Interviewer: What is the target?

Designer: It is the cell division protein ZapA from Hoylesella saccharolytica. The site is a helical surface of hydrophobic and charged residues, and the binder is a nanobody.

Interviewer: The target sequence is: MAKDKRDKLKIRLTVYGKEFSVNTPREDEEYYRKAALLVTDLVNFYAERFNKHKEKDEIFLMTLIDVAFRFAKTAANTDAEPYKEVINMLSEEIEACLHETSDE

The starting nanobody, numbered sequentially along its chain, is: EVQLVESGGGLVEAGGSLRLSCVASGLDFDFYSMAWFRQVPGQEREFVSHIDWSGTSTYYADSVKGRFTISRDNAKNAMYLQMNELKPDDTAVYYCAALIGIFGDISDPEMYKFWGQGTQVTVSS

Structure prediction before any mutation:
Amino acid sequence: MAKDKRDKLKIRLTVYGKEFSVNTPREDEEYYRKAALLVTDLVNFYAERFNKHKEKDEIFLMTLIDVAFRFAKTAANTDAEPYKEVINMLSEEIEACLHETSDE
Amino acid sequence: EVQLVESGGGLVEAGGSLRLSCVASGLDFDFYSMAWFRQVPGQEREFVSHIDWSGTSTYYADSVKGRFTISRDNAKNAMYLQMNELKPDDTAVYYCAALIGIFGDISDPEMYKFWGQGTQVTVSS
Repeated sequence: MAKDKRDKLKIRLTVYGKEFSVNTPREDEEYYRKAALLVTDLVNFYAERFNKHKEKDEIFLMTLIDVAFRFAKTAANTDAEPYKEVINMLSEEIEACLHETSDE
Repeated sequence: EVQLVESGGGLVEAGGSLRLSCVASGLDFDFYSMAWFRQVPGQEREFVSHIDWSGTSTYYADSVKGRFTISRDNAKNAMYLQMNELKPDDTAVYYCAALIGIFGDISDPEMYKFWGQGTQVTVSS
């Protein structure tokens, strides 16, 4: 993708039959489009499976939880990765200190 | 049009190994959790294994745990089942299936929206 400050786009997203306008750098357009598709597919799936027992606001809440779960899981894994190495290094240093103490 | 296409089935001696593949088209593969089911004629489809959309959570039926490994490659729109230490009881048609949501029982075939046509695995004694 070209990276020029003049590469900003106005795009229209359709999400479950509703249209939204967004101004975005060209490089981010694919994320907006994927988000619109994911939300639409989730709402359609949950509406199809639960339309007899759930009102529309509950279907939307299930969709929100699903999207939030995906975000939380991805964010936790990304944020934790650098700390795993540091934690392992500290654990090894603590074990070495315990060995040194017990030698005395 | 969504299509799931299984491959890698065949005839293998007991104790042997096979690797099944499922290639998806017509969907945003990284949105979907994927599963393997198997079926012997005259019986219900049996849950084998499941892998979530991110590839980080895997689940196995007790009968295959420790012998089968599910994996996915989102760049290739593909899911795999490595089947080791095969037994005659593993003989079945293996189906690839796709599910988008997180609510419900992942072992229930009714939860899965898209299905492949299946690949035969036959384990001789």

Is anything measured?

Designer: No, every structure and binding effect is a computer prediction.

Interviewer: In the binder's CDR3, Ile100 rests against target Asp41, Leu42 and Phe45. Tell me plainly whether I100Q helps or harms binding.

Designer: It harms predicted binding greatly. Glutamine keeps the backbone hydrogen bond to target Arg70 and meets Leu38 and Leu42, but leaves Phe45, and CDR1 loses contacts too. A polar amide probably suits this greasy patch poorly. The start remains the running best.

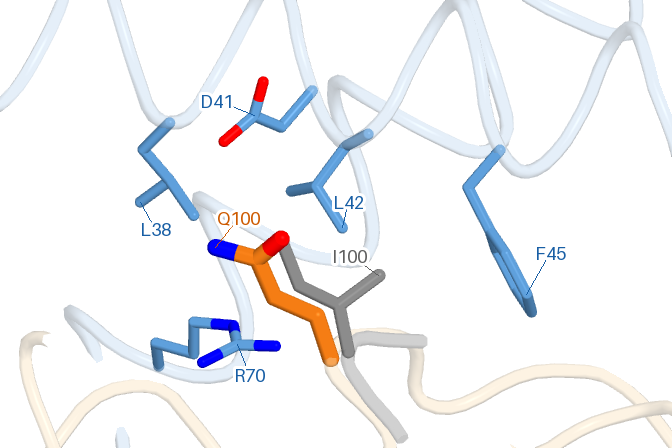
I100Q, with the old side chain gray, the new one orange, and target Leu38, Asp41, Leu42, Phe45 and Arg70 blue. Each close-up shows one of several predicted models, with close polar atoms joined by dashes; some don't hold up in repeat predictions, and the text doesn't count them.

Interviewer: Asp28 in CDR1 only grazes target Leu37. Does the D28Y variant lose affinity?

Designer: No, it gains predicted affinity and becomes the running best. Tyrosine lies against target Lys34 and Leu37, probably covering nonpolar surface that aspartate cannot.

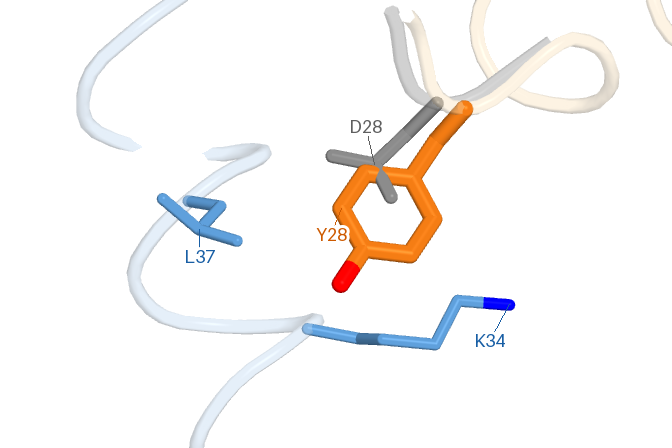
D28Y beside target Lys34 and Leu37.

Interviewer: Binder Phe31 contacts target Lys34, Leu37 and Leu38, while Trp53 in CDR2 meets target Arg70 and Lys73. In CDR3, Phe103 touches target Tyr46, Met62 and Ile65, and Met111 touches target Phe45. Is complex formation favoured or disfavoured by F31L, W53F, F103L and M111D together?

Designer: Favoured, in the model, and all four carry forward. The smaller residues at 31, 53 and 103 keep most contacts, Asp111 adds a salt bridge to target Arg49, and binder Tyr32 gains a hydrogen bond to target Asp41. These polar pairings may help, but no substitution is isolated.

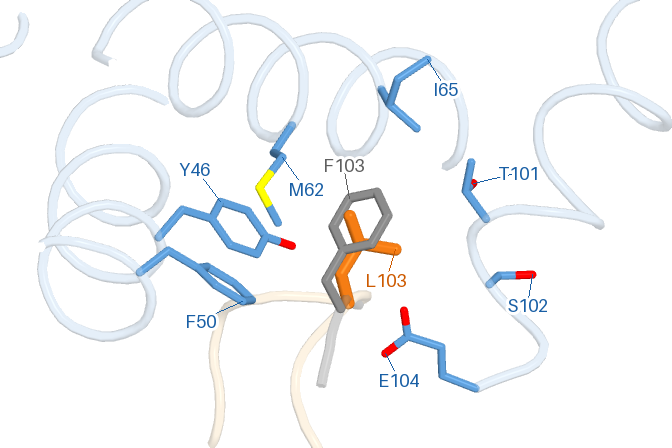
F103L with target residues including Tyr46, Met62 and Ile65.

Interviewer: Binder Leu103 now sits against target Tyr46 and Met62. Does binding rise after the reversal L103F?

Designer: No, predicted binding stays about flat, so leucine stays. Phenylalanine reaches more of the target, including Phe69 and Ile94, without evident benefit. The previous gain therefore probably comes from among the other three substitutions.

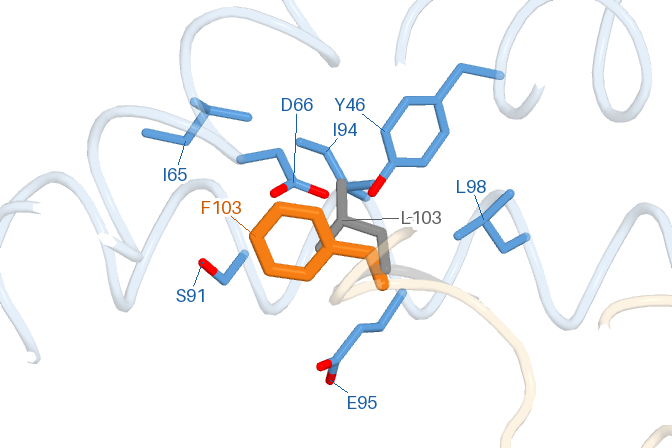
L103F near target Tyr46, Ile65 and Ile94, with the old binder laid onto the new pose.

Interviewer: Binder Tyr28 contacts target Glu30, Lys34 and Leu37, while binder Leu99 and Ile100 share target Phe45. Claim: the Y28D, L99D, I100P variant and the running best bind about equally. True or false?

Designer: False; it is predicted to bind far worse and is dropped. Asp28 has no stable partner, Asp99 hardly reaches Phe45, and Pro100 gives up target Leu38, Asp41 and Leu42. New salt bridges to target Arg49 apparently cannot repay the lost hydrophobic contact.

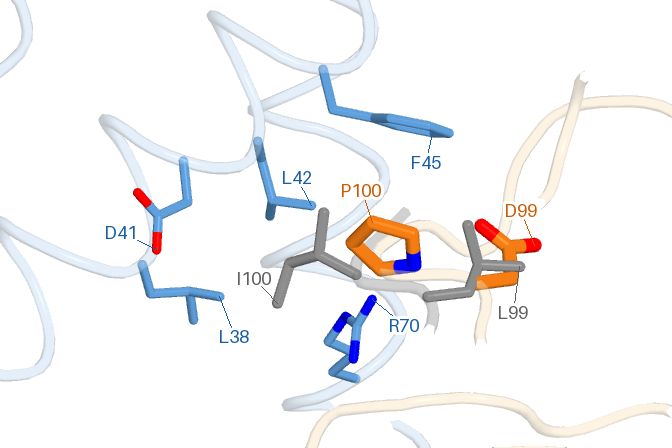
I100P and L99D with target Leu38, Leu42 and Phe45.

Interviewer: Take Y28K, S54G, S57Q and G101P. Binder Tyr28 and Ser57 hydrogen-bond to target Glu30 and Lys73 respectively. Binder Ser54 skims target Lys73 and Asn77, and Gly101 in CDR3 skims target Leu42, Phe45, Tyr46 and Asp66. Is binding up, down or flat?

Designer: Far down, by prediction, so none is kept. Lys28 loses the Glu30 bond, and Pro101 presses on Phe45 and Tyr46 while binder Leu99 leaves Phe45. Proline may distort the loop, though the blame cannot be separated.

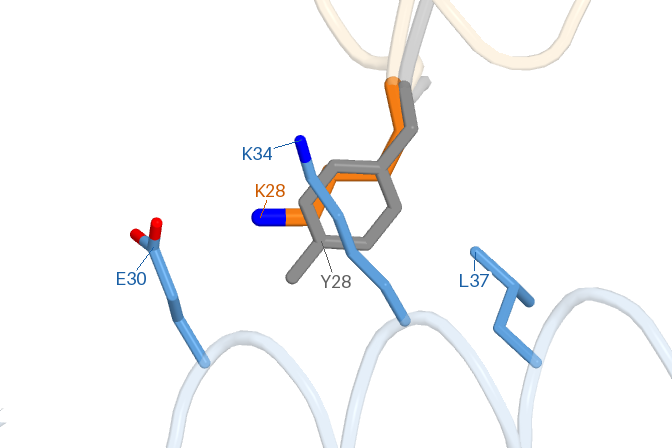
Y28K beside target Glu30, Lys34 and Leu37.

Interviewer: Binder Phe53 and Thr56 contact target Lys73, Gly101 lies near target Tyr46, and Asp111 pairs with target Arg49. Do F53L, T56I, G101V and D111N help or harm?

Designer: They harm predicted binding severely and are discarded. No reliable pose emerges, so crowding at 101 and the lost charge at 111 are only possible causes.

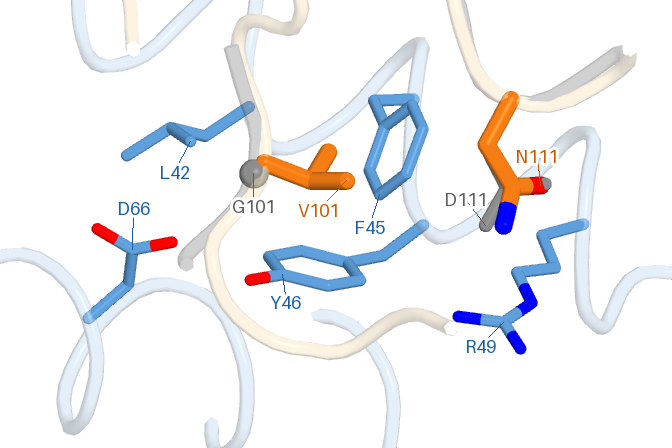
G101V and D111N laid onto the earlier design's pose, near target Phe45, Tyr46 and Arg49.

Interviewer: Tyr32 in CDR1 hydrogen-bonds to target Asp41. Does the Y32K variant lose affinity?

Designer: Yes, much predicted affinity is lost, so tyrosine stays. Despite its complementary charge, lysine finds no lasting contact, and binder Tyr28 and Phe53 lose contacts too. The rigid ring probably positions its hydroxyl and supports neighbouring residues as a flexible chain cannot.

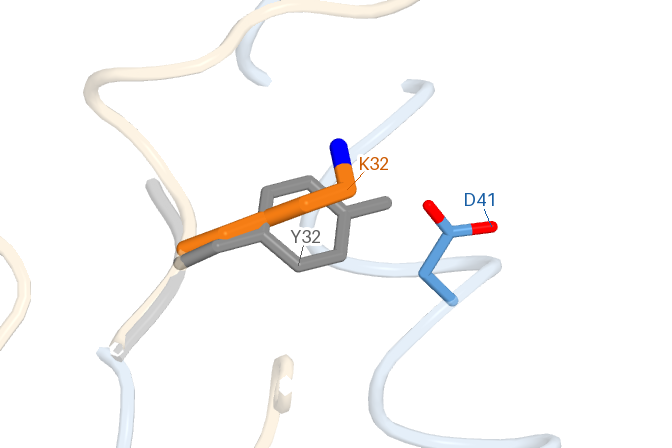
Y32K with target Asp41.

Interviewer: Binder Tyr32, Leu99 and Asp111 engage target Asp41, Phe45 and Arg49 respectively. Is complex formation favoured or disfavoured by Y32S, L99M and D111G?

Designer: Strongly disfavoured, as computed, and the running best stands. The pose is too uncertain to read, but shortening 32 and 111 plausibly removes both polar pairings.

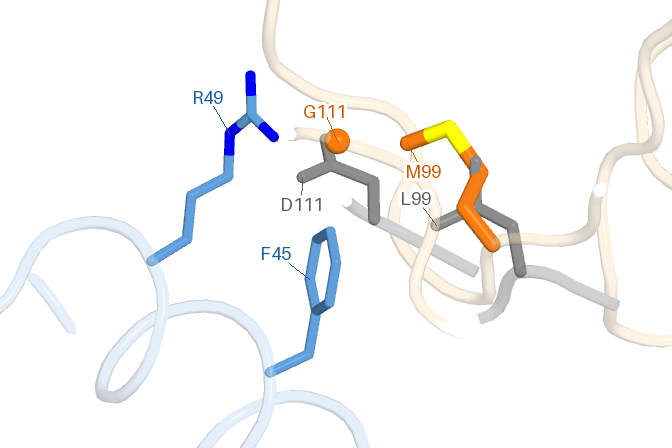
D111G and L99M with target Phe45 and Arg49.

Interviewer: Binder Tyr28 covers target Leu37, and Gly101 brushes target Phe45. Ile102 in CDR3 lies against target Asp66, Phe69 and Arg70. Determine whether binding rises after Y28H, G101W and I102Q.

Designer: No, predicted binding falls steeply, and the variant is set aside. It has no dependable pose; tryptophan may not fit, and glutamine may suit Phe69 poorly.

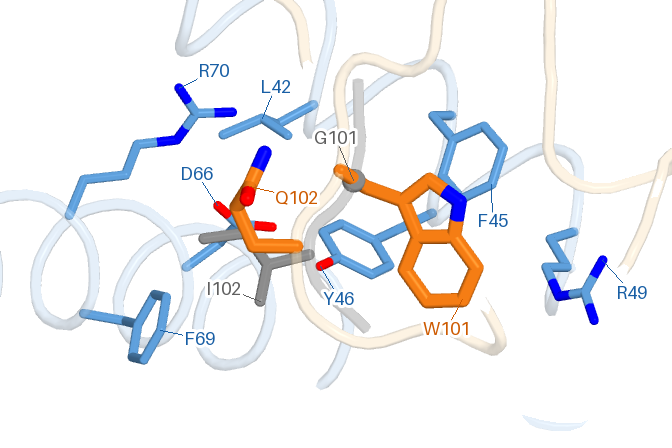
I102Q and G101W with target Phe45, Tyr46, Asp66 and Phe69.

Interviewer: Binder Leu31 touches target Lys34 and Leu38, Leu99 touches target Phe45, and Ile102 adjoins target Asp66. Claim: L31D, L99P and I102E leave binding about equal. True or false?

Designer: False; modelled binding is far worse, so nothing carries forward. Without a trustworthy pose, I can only suspect lost hydrophobic contact and repulsion between binder Glu102 and target Asp66.

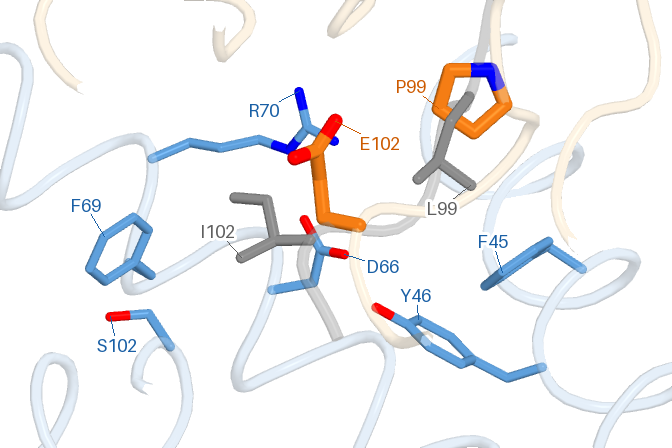
I102E and L99P laid onto the earlier design's pose, near target Phe45, Asp66 and Phe69.

Interviewer: Binder Ile100 occupies the patch around target Leu42, Gly101 lightly touches it, and Asp111 pairs with target Arg49. Up, down or flat after I100Y, G101N and D111Y?

Designer: Sharply down in the prediction, leaving the running best unchanged. Tyr100 merely grazes target Arg70, Asn101 meets target Phe45 and Tyr46, and Tyr111 keeps contact but no salt bridge. The enlarged loop probably seats badly.

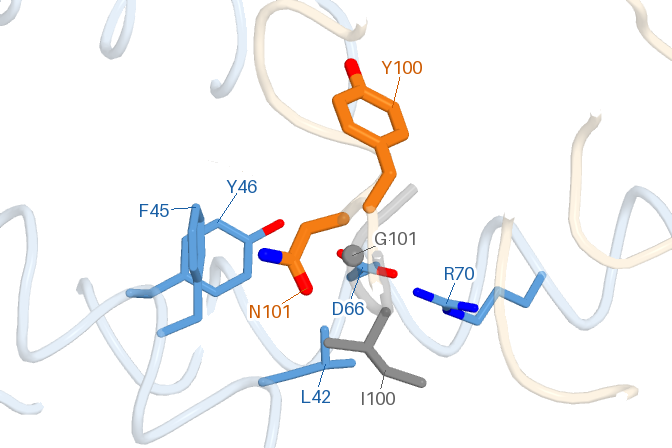
I100Y and G101N near target Leu42, Phe45 and Arg70, with the old binder laid onto the new pose.

Interviewer: Binder Ser54 scarcely reaches target Lys73 and Asn77. Does S54G alone help or harm?

Designer: Neither, really, by prediction, so the running best keeps serine. Glycine makes no persistent contact, and the serine apparently contributes little.

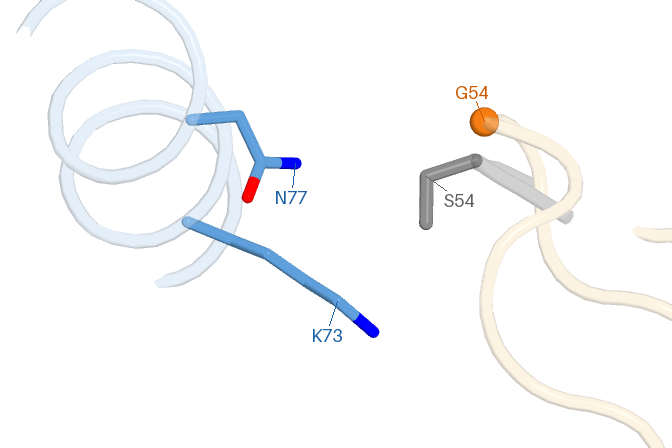
S54G beside target Lys73 and Asn77.

Interviewer: Binder Tyr28 and Tyr32 hydrogen-bond to target Glu30 and Asp41, while binder Leu99 and Ile100 meet target Phe45. Does the Y28W, Y32W, L99K, I100L variant lose affinity?

Designer: Yes, predicted affinity is lost, and it is not kept. Both hydrogen bonds vanish, Lys99 only skims Phe45, and Leu100 keeps the rest of its patch but misses that ring. Any of these losses could contribute.

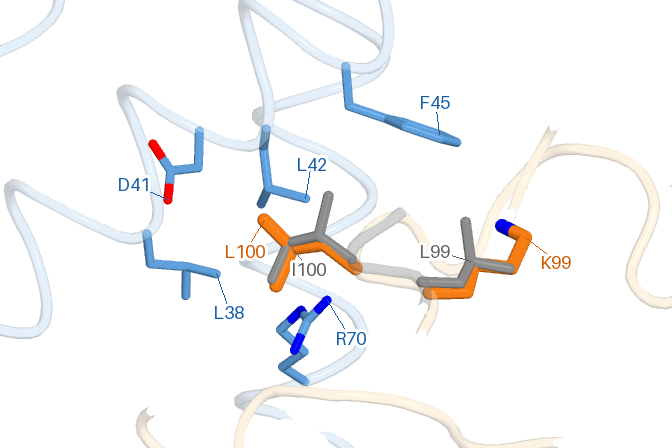
I100L and L99K with target Leu38, Leu42 and Phe45.

Interviewer: Binder Asp30 forms a salt bridge with target Lys34, which binder Leu31 also touches. Binder Gly101 grazes target Tyr46, and Leu103 rests on it. Is complex formation favoured or disfavoured by D30Q, L31I, G101A and L103Y?

Designer: Heavily disfavoured in the model, so the running best holds. Both Lys34 contacts disappear, and binder Tyr28 leaves target Glu30 and Leu37. Ala101 and Tyr103 gain contacts, but may shift the binder at CDR1's expense.

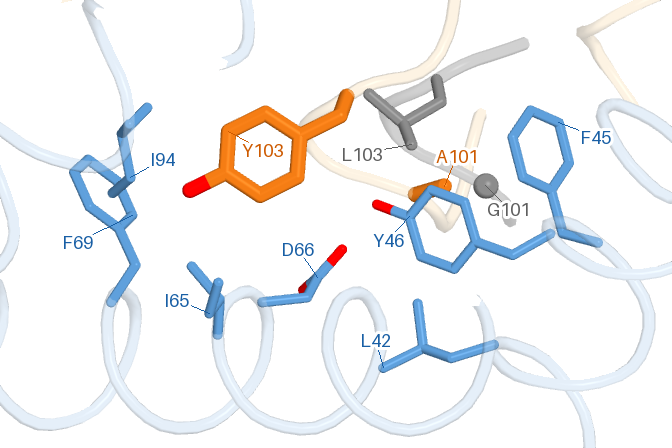
L103Y and G101A with target Phe45, Tyr46, Ile65 and Ile94.

Interviewer: Binder Phe53 leans on target Arg70 and Lys73, Ser54 brushes that lysine, and Thr56 hydrogen-bonds to it. Does binding rise after F53Y, S54G and T56W?

Designer: Yes, predicted binding rises, and all three are kept. Tyr53 hydrogen-bonds to target Thr74 and the Arg70 backbone, while Trp56 spreads over target Lys73, Thr74 and Asn77. Since S54G alone changes little, one or both aromatics probably supply the gain.

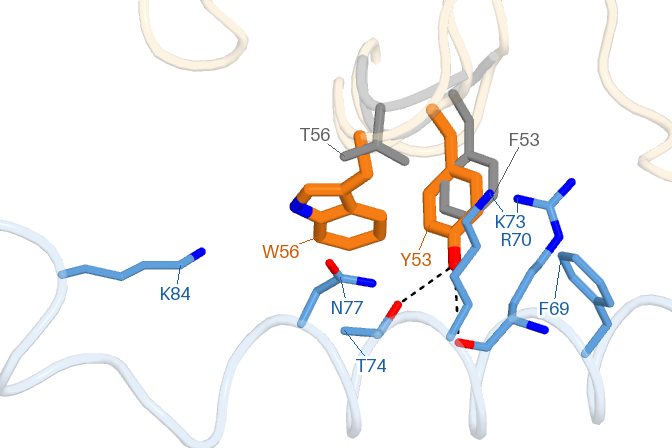
F53Y and T56W with target Arg70, Lys73, Thr74 and Asn77.

Interviewer: Which design is best overall?

Designer: The one carrying D28Y, F31L, W53Y, S54G, T56W, F103L and M111D, predicted to bind far better than the start: EVQLVESGGGLVEAGGSLRLSCVASGLYFDLYSMAWFRQVPGQEREFVSHIDYGGWSTYYADSVKGRFTISRDNAKNAMYLQMNELKPDDTAVYYCAALIGILGDISDPEDYKFWGQGTQVTVSS

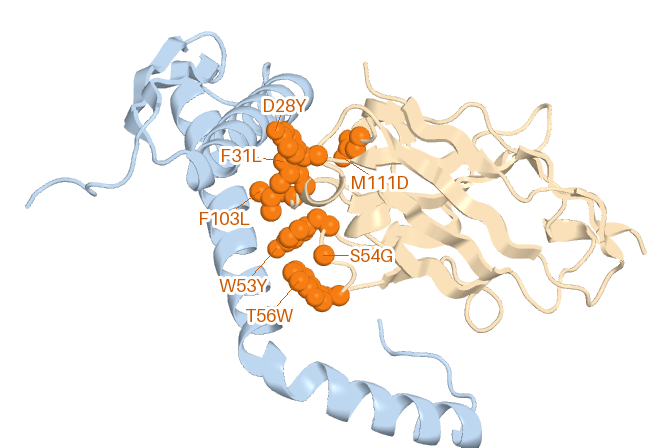
The final complex, with the target pale blue, the binder pale orange and side chains that differ from the start as orange spheres.

Interviewer: What does this target want from a binder?

Designer: The predictions favour a hydrophobic CDR3, with Ile100 on target Leu38, Leu42 and Phe45, flanked by binder Leu99 and Ile102. In CDR1, they favour Tyr28 over target Lys34 and Leu37, and Tyr32 bonded to target Asp41. Single substitutions support positions 28, 32 and 100 most directly.

The favoured design also sets aromatics at 53 and 56 around target Thr74, and pairs binder Asp30, Asp52 and Asp111 with target Lys34, Lys73 and Arg49 respectively. Position 54 accepts serine or glycine, and 103 leucine or phenylalanine.

The predictions argue against polar or charged side chains at 99, 100 and 102, lysine at 32, and replacing Gly101, although the evidence at 99, 101 and 102 comes only from combined substitutions.